# Mutating a nanobody against a Tenacibaculum YcxB-like protein

The target was a YcxB-like protein domain-containing protein from Tenacibaculum, possibly just one domain of it. Its site was a largely helical surface mixing nonpolar and basic side chains, bordered by strands and loops.

Target sequence: MEASLKSKKYCIISSERNSYQLDLGHKTIELTFCQLLVLRKKIKYYTSFDKLEKLLNGDNYVLIFLADKSHLLYLDIPHLIELKDLIESIFI

Starting nanobody: QVQLQESGGGLVQAGGSLRLSCAASGNLDDVDAMGWYRQAPGKEREFVAGIIDSGGIVYADSVKGRFTISRDNAKNTVYLQMNSLKPEDTAVYYCAVFKVDLYDDRDEYTYWGQGTQVTVSS

A model of the two together, with the target as the first chain:
Amino acid sequence: MEASLKSKKYCIISSERNSYQLDLGHKTIELTFCQLLVLRKKIKYYTSFDKLEKLLNGDNYVLIFLADKSHLLYLDIPHLIELKDLIESIFI
Amino acid sequence: QVQLQESGGGLVQAGGSLRLSCAASGNLDDVDAMGWYRQAPGKEREFVAGIIDSGGIVYADSVKGRFTISRDNAKNTVYLQMNSLKPEDTAVYYCAVFKVDLYDDRDEYTYWGQGTQVTVSS
């Protein structure tokens, strides 16, 4: 199955081998289905009402390590929300 | 400590149908997704279908339109309805449960069943 939500900033493309390519503009990250679920869970954590309120009143960004700490994402609030919406669109 | 029991595999003629079931038991708190993978002889295990905790569904391109995943949350059971089967669908089918813990640095978040054989003859 291929799920793609094309935008000028972020997009994600599935491939036939349980691989998802997350294009952040300046780099592309390859994730397995399980690693995508980890990212999804971290994004949900930071976009809960309490956490989002603290971000708006504080640093206005999050740092997210992906599996094995091989990737570090710096996400300000607009990009965090964009990524949340993108990931949810993969699952219909 | 999740246990998975697959059932429903067997031998079927091309064009036929099978329905696989997978009952999950054990510690099922905070399951993030359940799904199906398959492995044909000499090939790597490949994703078939998944259903996440919110109810969203993903299929591999090779099975889209032919296979349907569904879930009965009360029974902690996931199903795979396989229609229009082809010889290329012949594989051992594995149930999987994904249980992500943000506070645990372990690499493995996937629990697997023992698998059930599906054989599609021409």

Numbering runs sequentially along each chain, without an antibody scheme. All structures and effects came from computational prediction, and real binding may differ. Each variant was compared with its parent sequence, the best design up to that point.

## 1. D32F and I57L

D32F in CDR1 with I57L in CDR2 was predicted to bind far more weakly. D32 had formed a salt bridge with the target's K41, while I57 only grazed target F91 and I92. The variant could not be placed reliably, so losing that charge pair is only a plausible cause.

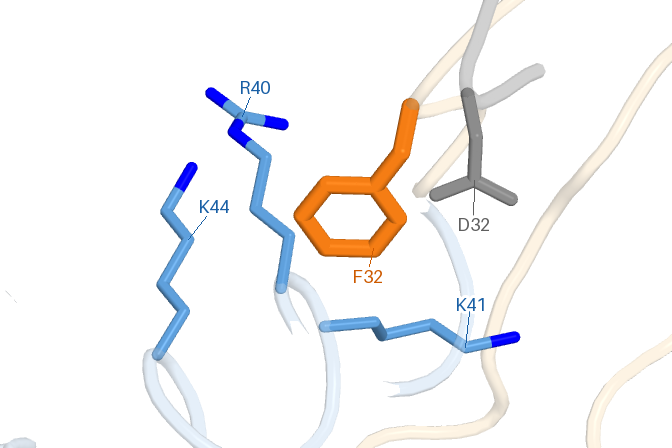
D32F near R40, K41 and K44, with the old side chain gray, the new one orange and target residues blue. Throughout, dashed lines are the polar contacts of just the one model drawn; the description keeps to bonds found in a majority of the models.

## 2. I57T and F98I

I57T with F98I in CDR3 was a better predicted binder and became the parent sequence. I98 retained the phenylalanine's contacts with target F33, C34 and L37, while T57 remained peripheral. The binder's D107 and E108 gained packing against target V38, perhaps because a smaller residue at 98 let CDR3 settle differently.

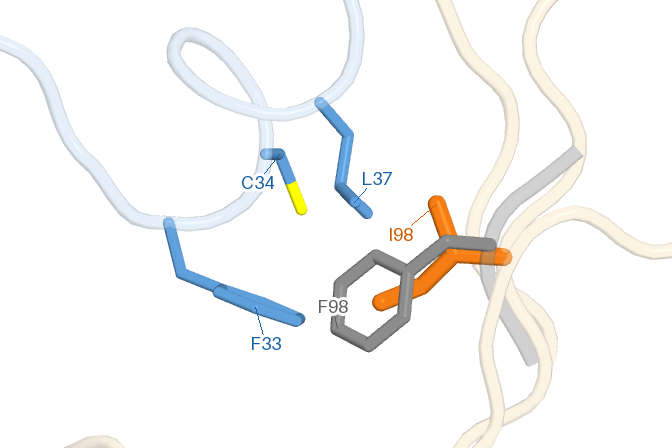
F98I beside target F33, C34 and L37.

## 3. D53Q and L102Y

D53Q in CDR2 with L102Y in CDR3 was predicted to weaken binding. Neutral glutamine gave up the salt bridge to target R40 and found no lasting partner. Tyrosine kept the leucine's packing on target K41 and K42 and reached Y45, but this and scattered gains elsewhere apparently did not compensate.

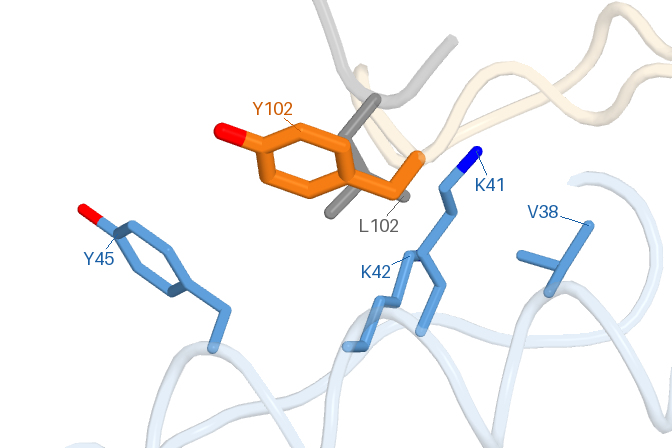
L102Y beside target V38, K41, K42 and Y45.

## 4. V58A and D107E

V58A in CDR2 with D107E in CDR3 was predicted to stabilize the complex, and both were carried forward. Alanine still packed against target F33 and F91. Glutamate, one methylene longer than aspartate, stayed on target V38 and added a salt bridge to K42, a likely source of the gain. The binder's D61 also acquired a hydrogen bond to target S14.

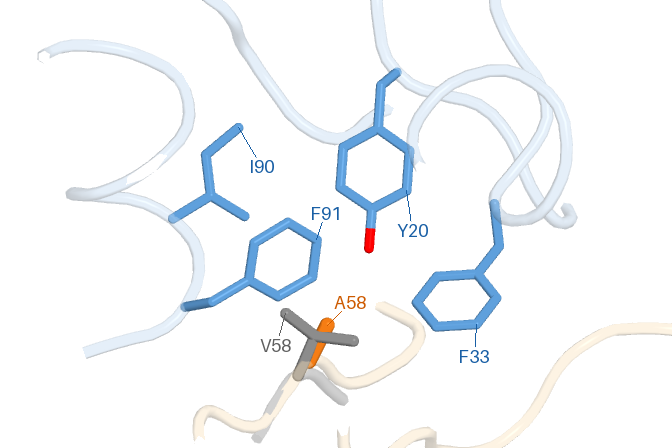
V58A among target Y20, F33, I90 and F91.

## 5. D29F and Y103F

D29F in CDR1 with Y103F in CDR3 left predicted binding about the same, so the parent sequence stayed. Neither residue at 29 engaged the target consistently. F103 rested against target Y45, which the tyrosine had only brushed, without evident benefit.

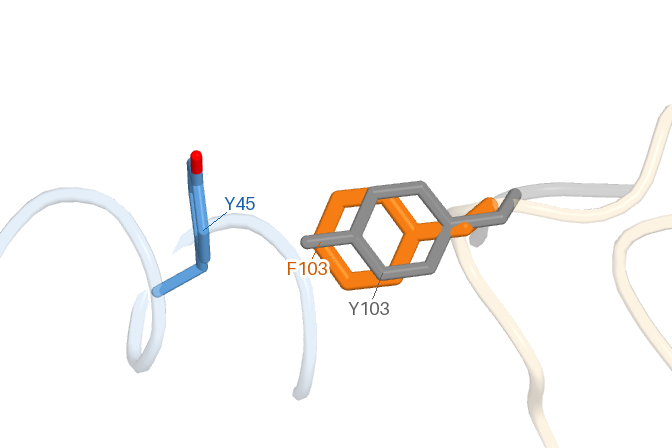
Y103F next to target Y45.

## 6. D32Q and L102W

D32Q with L102W was expected to be a much weaker binder. Tryptophan extended the packing from target K41 and K42 to Y45 and Y46, but glutamine lost the K41 salt bridge and made only glancing contacts. Both variants lacking D32 had now fared very badly, implicating its charge, although each carried another mutation.

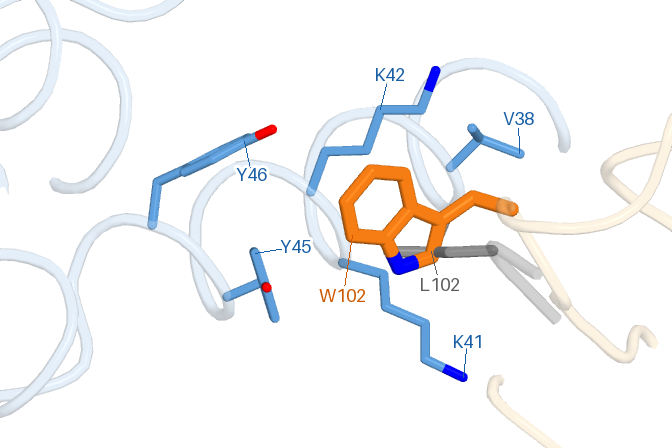
W102, from L102W, with target V38, K41, K42, Y45 and Y46.

## 7. L102D and Y103L

L102D with Y103L was predicted to bind more weakly. Neither new residue held a steady contact, and the binder's E107 lost its salt bridge to target K42. An acid might seem suited to target K41 and K42, but leucine had probably been using the nonpolar stems of these lysines.

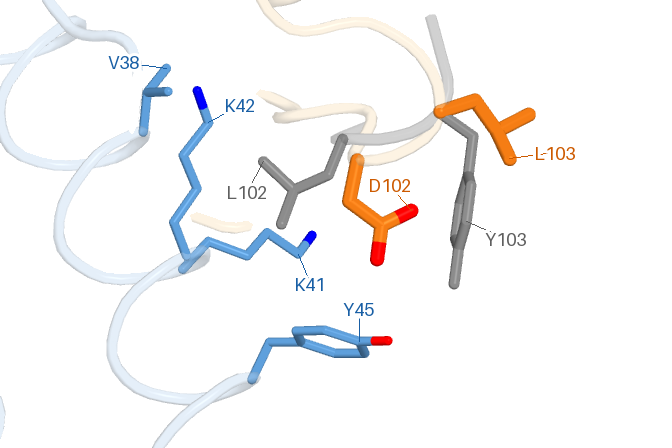
L102D and Y103L near target V38, K41, K42 and Y45.

## 8. S54D and E108Y

S54D in CDR2 with E108Y in CDR3 was predicted to strengthen binding, giving a new parent sequence. Where serine had hardly reached target R40, aspartate formed a salt bridge. Tyrosine covered target C34 and V38, as glutamate had, with a ring better suited to nonpolar surface. The binder's T57 also gained hydrogen bonds to the backbone of target I92, and D105 a backbone hydrogen bond to K69. Either mutation could have driven the improvement.

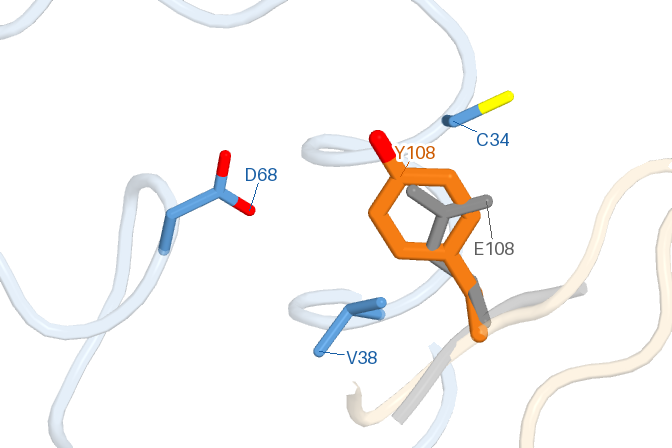
E108Y beside target C34, V38 and D68.

## 9. E107D and Y108E

The reversions E107D and Y108E made a poorer predicted binder. D107 kept the salt bridge to target K42 but no longer packed on K69, and the binder's D105 lost its backbone hydrogen bond there. E108 still touched target C34 and V38. Shorter reach at 107 or the missing ring at 108 could each have contributed.

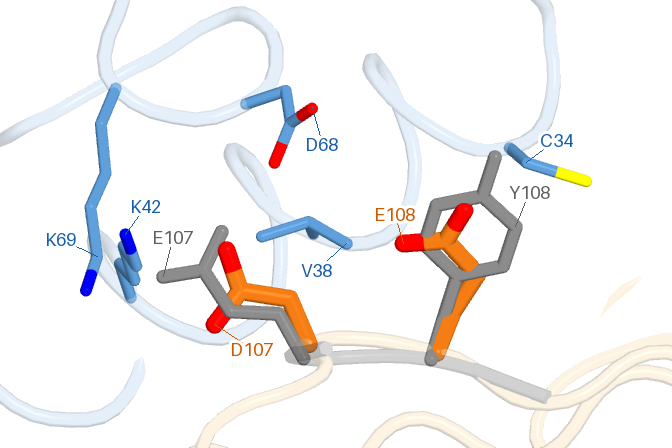
E107D and Y108E with target C34, V38, K42, D68 and K69.

## 10. I52F and D105E

I52F in CDR2 with D105E in CDR3 was predicted to destabilize the complex. Phenylalanine stayed on target R40 but traded F91 for F33 and L37, and the binder's T57 lost its hydrogen bonds to I92. E105 gave up both the salt bridge and the backbone hydrogen bond to target K69. The larger side chains may have disturbed both loops.

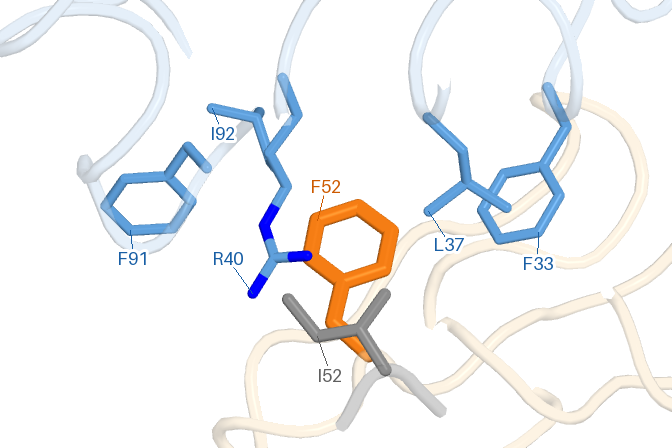
I52F among target F33, L37, R40, F91 and I92.

## 11. I98M and E107D

I98M with E107D was expected to be a weaker binder. Methionine added target F33 to the C34 and L37 contacts. D107, however, lost the K42 salt bridge and K69 packing and lay near the target's like-charged D68. This second setback with aspartate suggested that glutamate's length mattered.

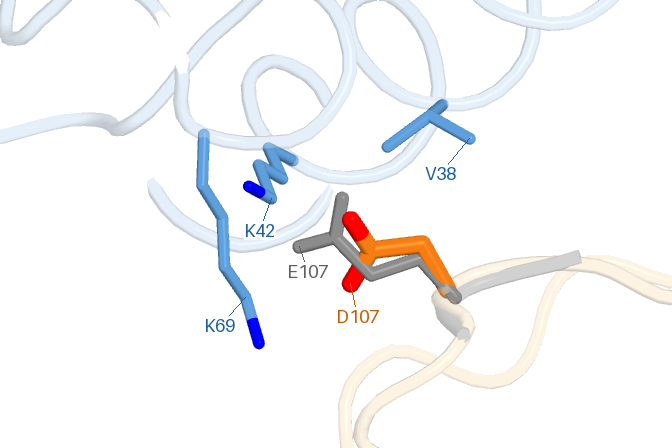
E107D near target V38, K42 and K69.

## 12. G56F and V100L

G56F in CDR2 with V100L in CDR3 was predicted to weaken binding. F56 packed on target F91 and I92, which glycine had only skimmed. Leucine kept target L37 and K41 but lost the valine's V38 contact and backbone hydrogen bond to K41. The binder's D32 and A33 also lost packing, suggesting a poorer fit against the helix.

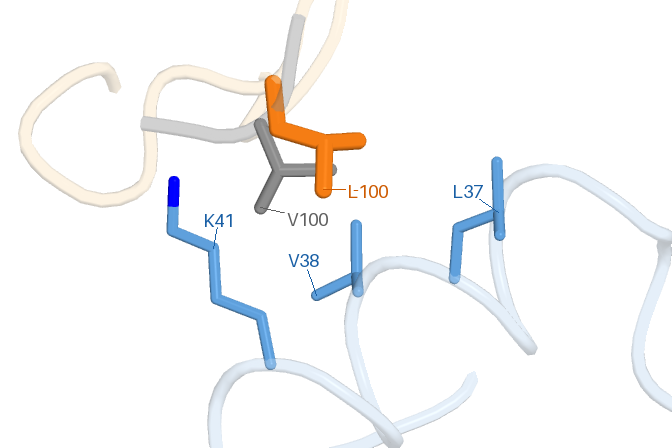
V100L against target L37, V38 and K41.

## 13. D54S and G56P

D54S with G56P was a poorer predicted binder. Proline gained packing on target F91, but the salt bridges to R40 from both D54 and neighboring D53 disappeared. The missing charge or a stiffened CDR2 backbone could have been responsible.

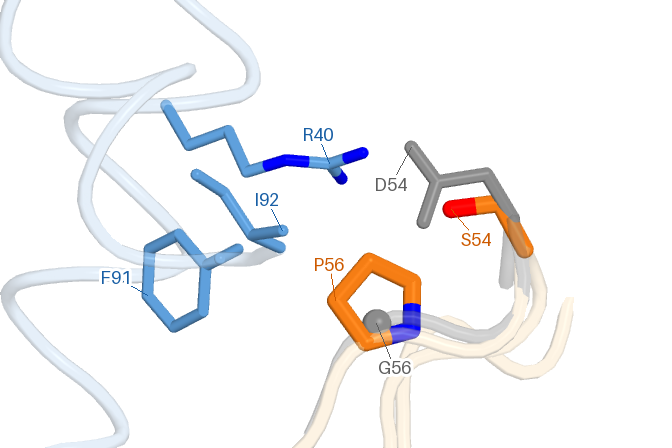
G56P and D54S near target R40, F91 and I92.

## 14. I52T and L102I

I52T with L102I made essentially no difference to predicted binding and was not retained. Threonine preserved the packing on target R40 and F91, while isoleucine held K41 and K42 and added Y45. Both positions seemed to tolerate compact branched replacements.

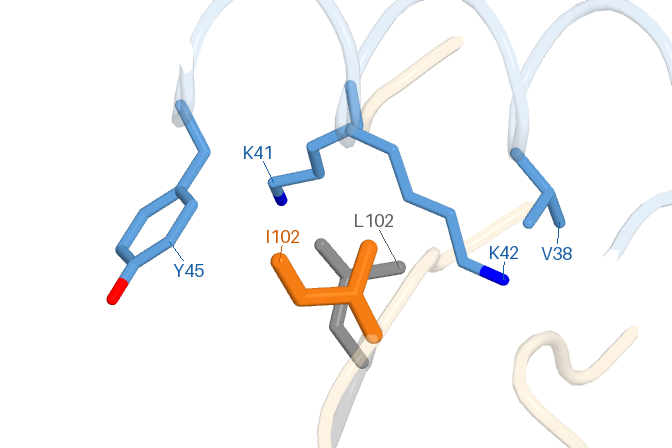
L102I beside target V38, K41, K42 and Y45.

## 15. V100R and D105S

V100R with D105S was predicted to bind far more weakly. Arginine replaced the valine's packing on target L37, V38 and K41 with a positive charge close to K41, probably a repulsive arrangement. Serine lost both bonds to target K69, and the binder's D53 lost its salt bridge to R40.

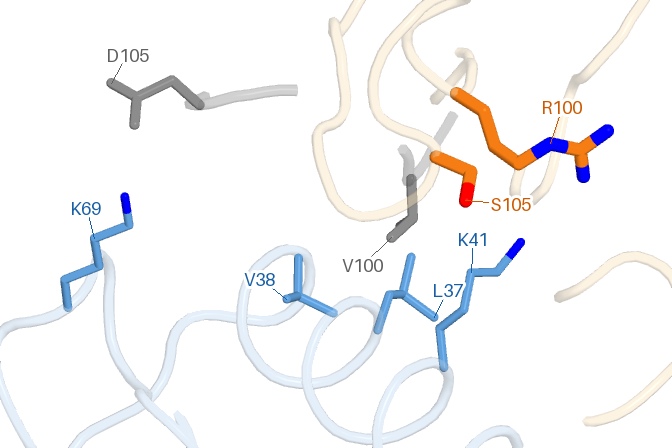
V100R and D105S with target L37, V38, K41 and K69.

## 16. G56V and T57N

G56V with T57N was predicted to destabilize the complex. Valine packed on target F91. Asparagine kept the backbone-to-backbone hydrogen bond with target I92 but lost the threonine's additional one. Every replacement of G56 had added packing in a variant that fared worse, hinting that CDR2 benefited from glycine's flexibility, though none was tested alone.

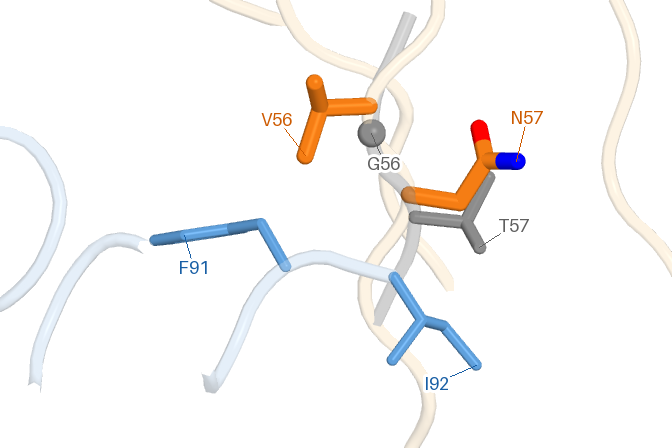
T57N and G56V beside target F91 and I92.

## What the target wants

Variant 8 was the best overall, carrying S54D, I57T, V58A, F98I, D107E and E108Y. It had a confidently modelled interface and was a far better predicted binder than the starting nanobody.

Final sequence: QVQLQESGGGLVQAGGSLRLSCAASGNLDDVDAMGWYRQAPGKEREFVAGIIDDGGTAYADSVKGRFTISRDNAKNTVYLQMNSLKPEDTAVYYCAVIKVDLYDDREYYTYWGQGTQVTVSS

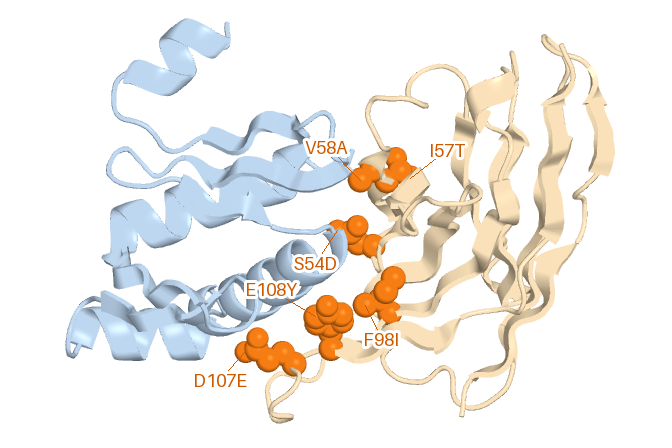
The final complex, with the target pale blue, the binder pale orange and side chains differing from the start as orange spheres.

The predictions favored a nonpolar center ringed by acids, although paired mutations left individual contributions uncertain. The binder's A33, I98, V100 and Y108 covered the helical patch of target F33, C34, L37 and V38. Around it, binder D32 paired with target K41, D53 and D54 with R40, D105 with K69, and E107 with K42. Length seemed to matter, with aspartate preferred at 105 and glutamate at 107.

In CDR2, the models favored compact side chains at 52 and 58 against target F91, glycine at 56, and threonine at 57 bonding to the I92 backbone. Leucine or isoleucine at 102 suited the target's lysine stems. They argued against removing the interface acids, charging positions 100 or 102, and adding bulk at 52, 56, 100 or 102 merely to touch more surface.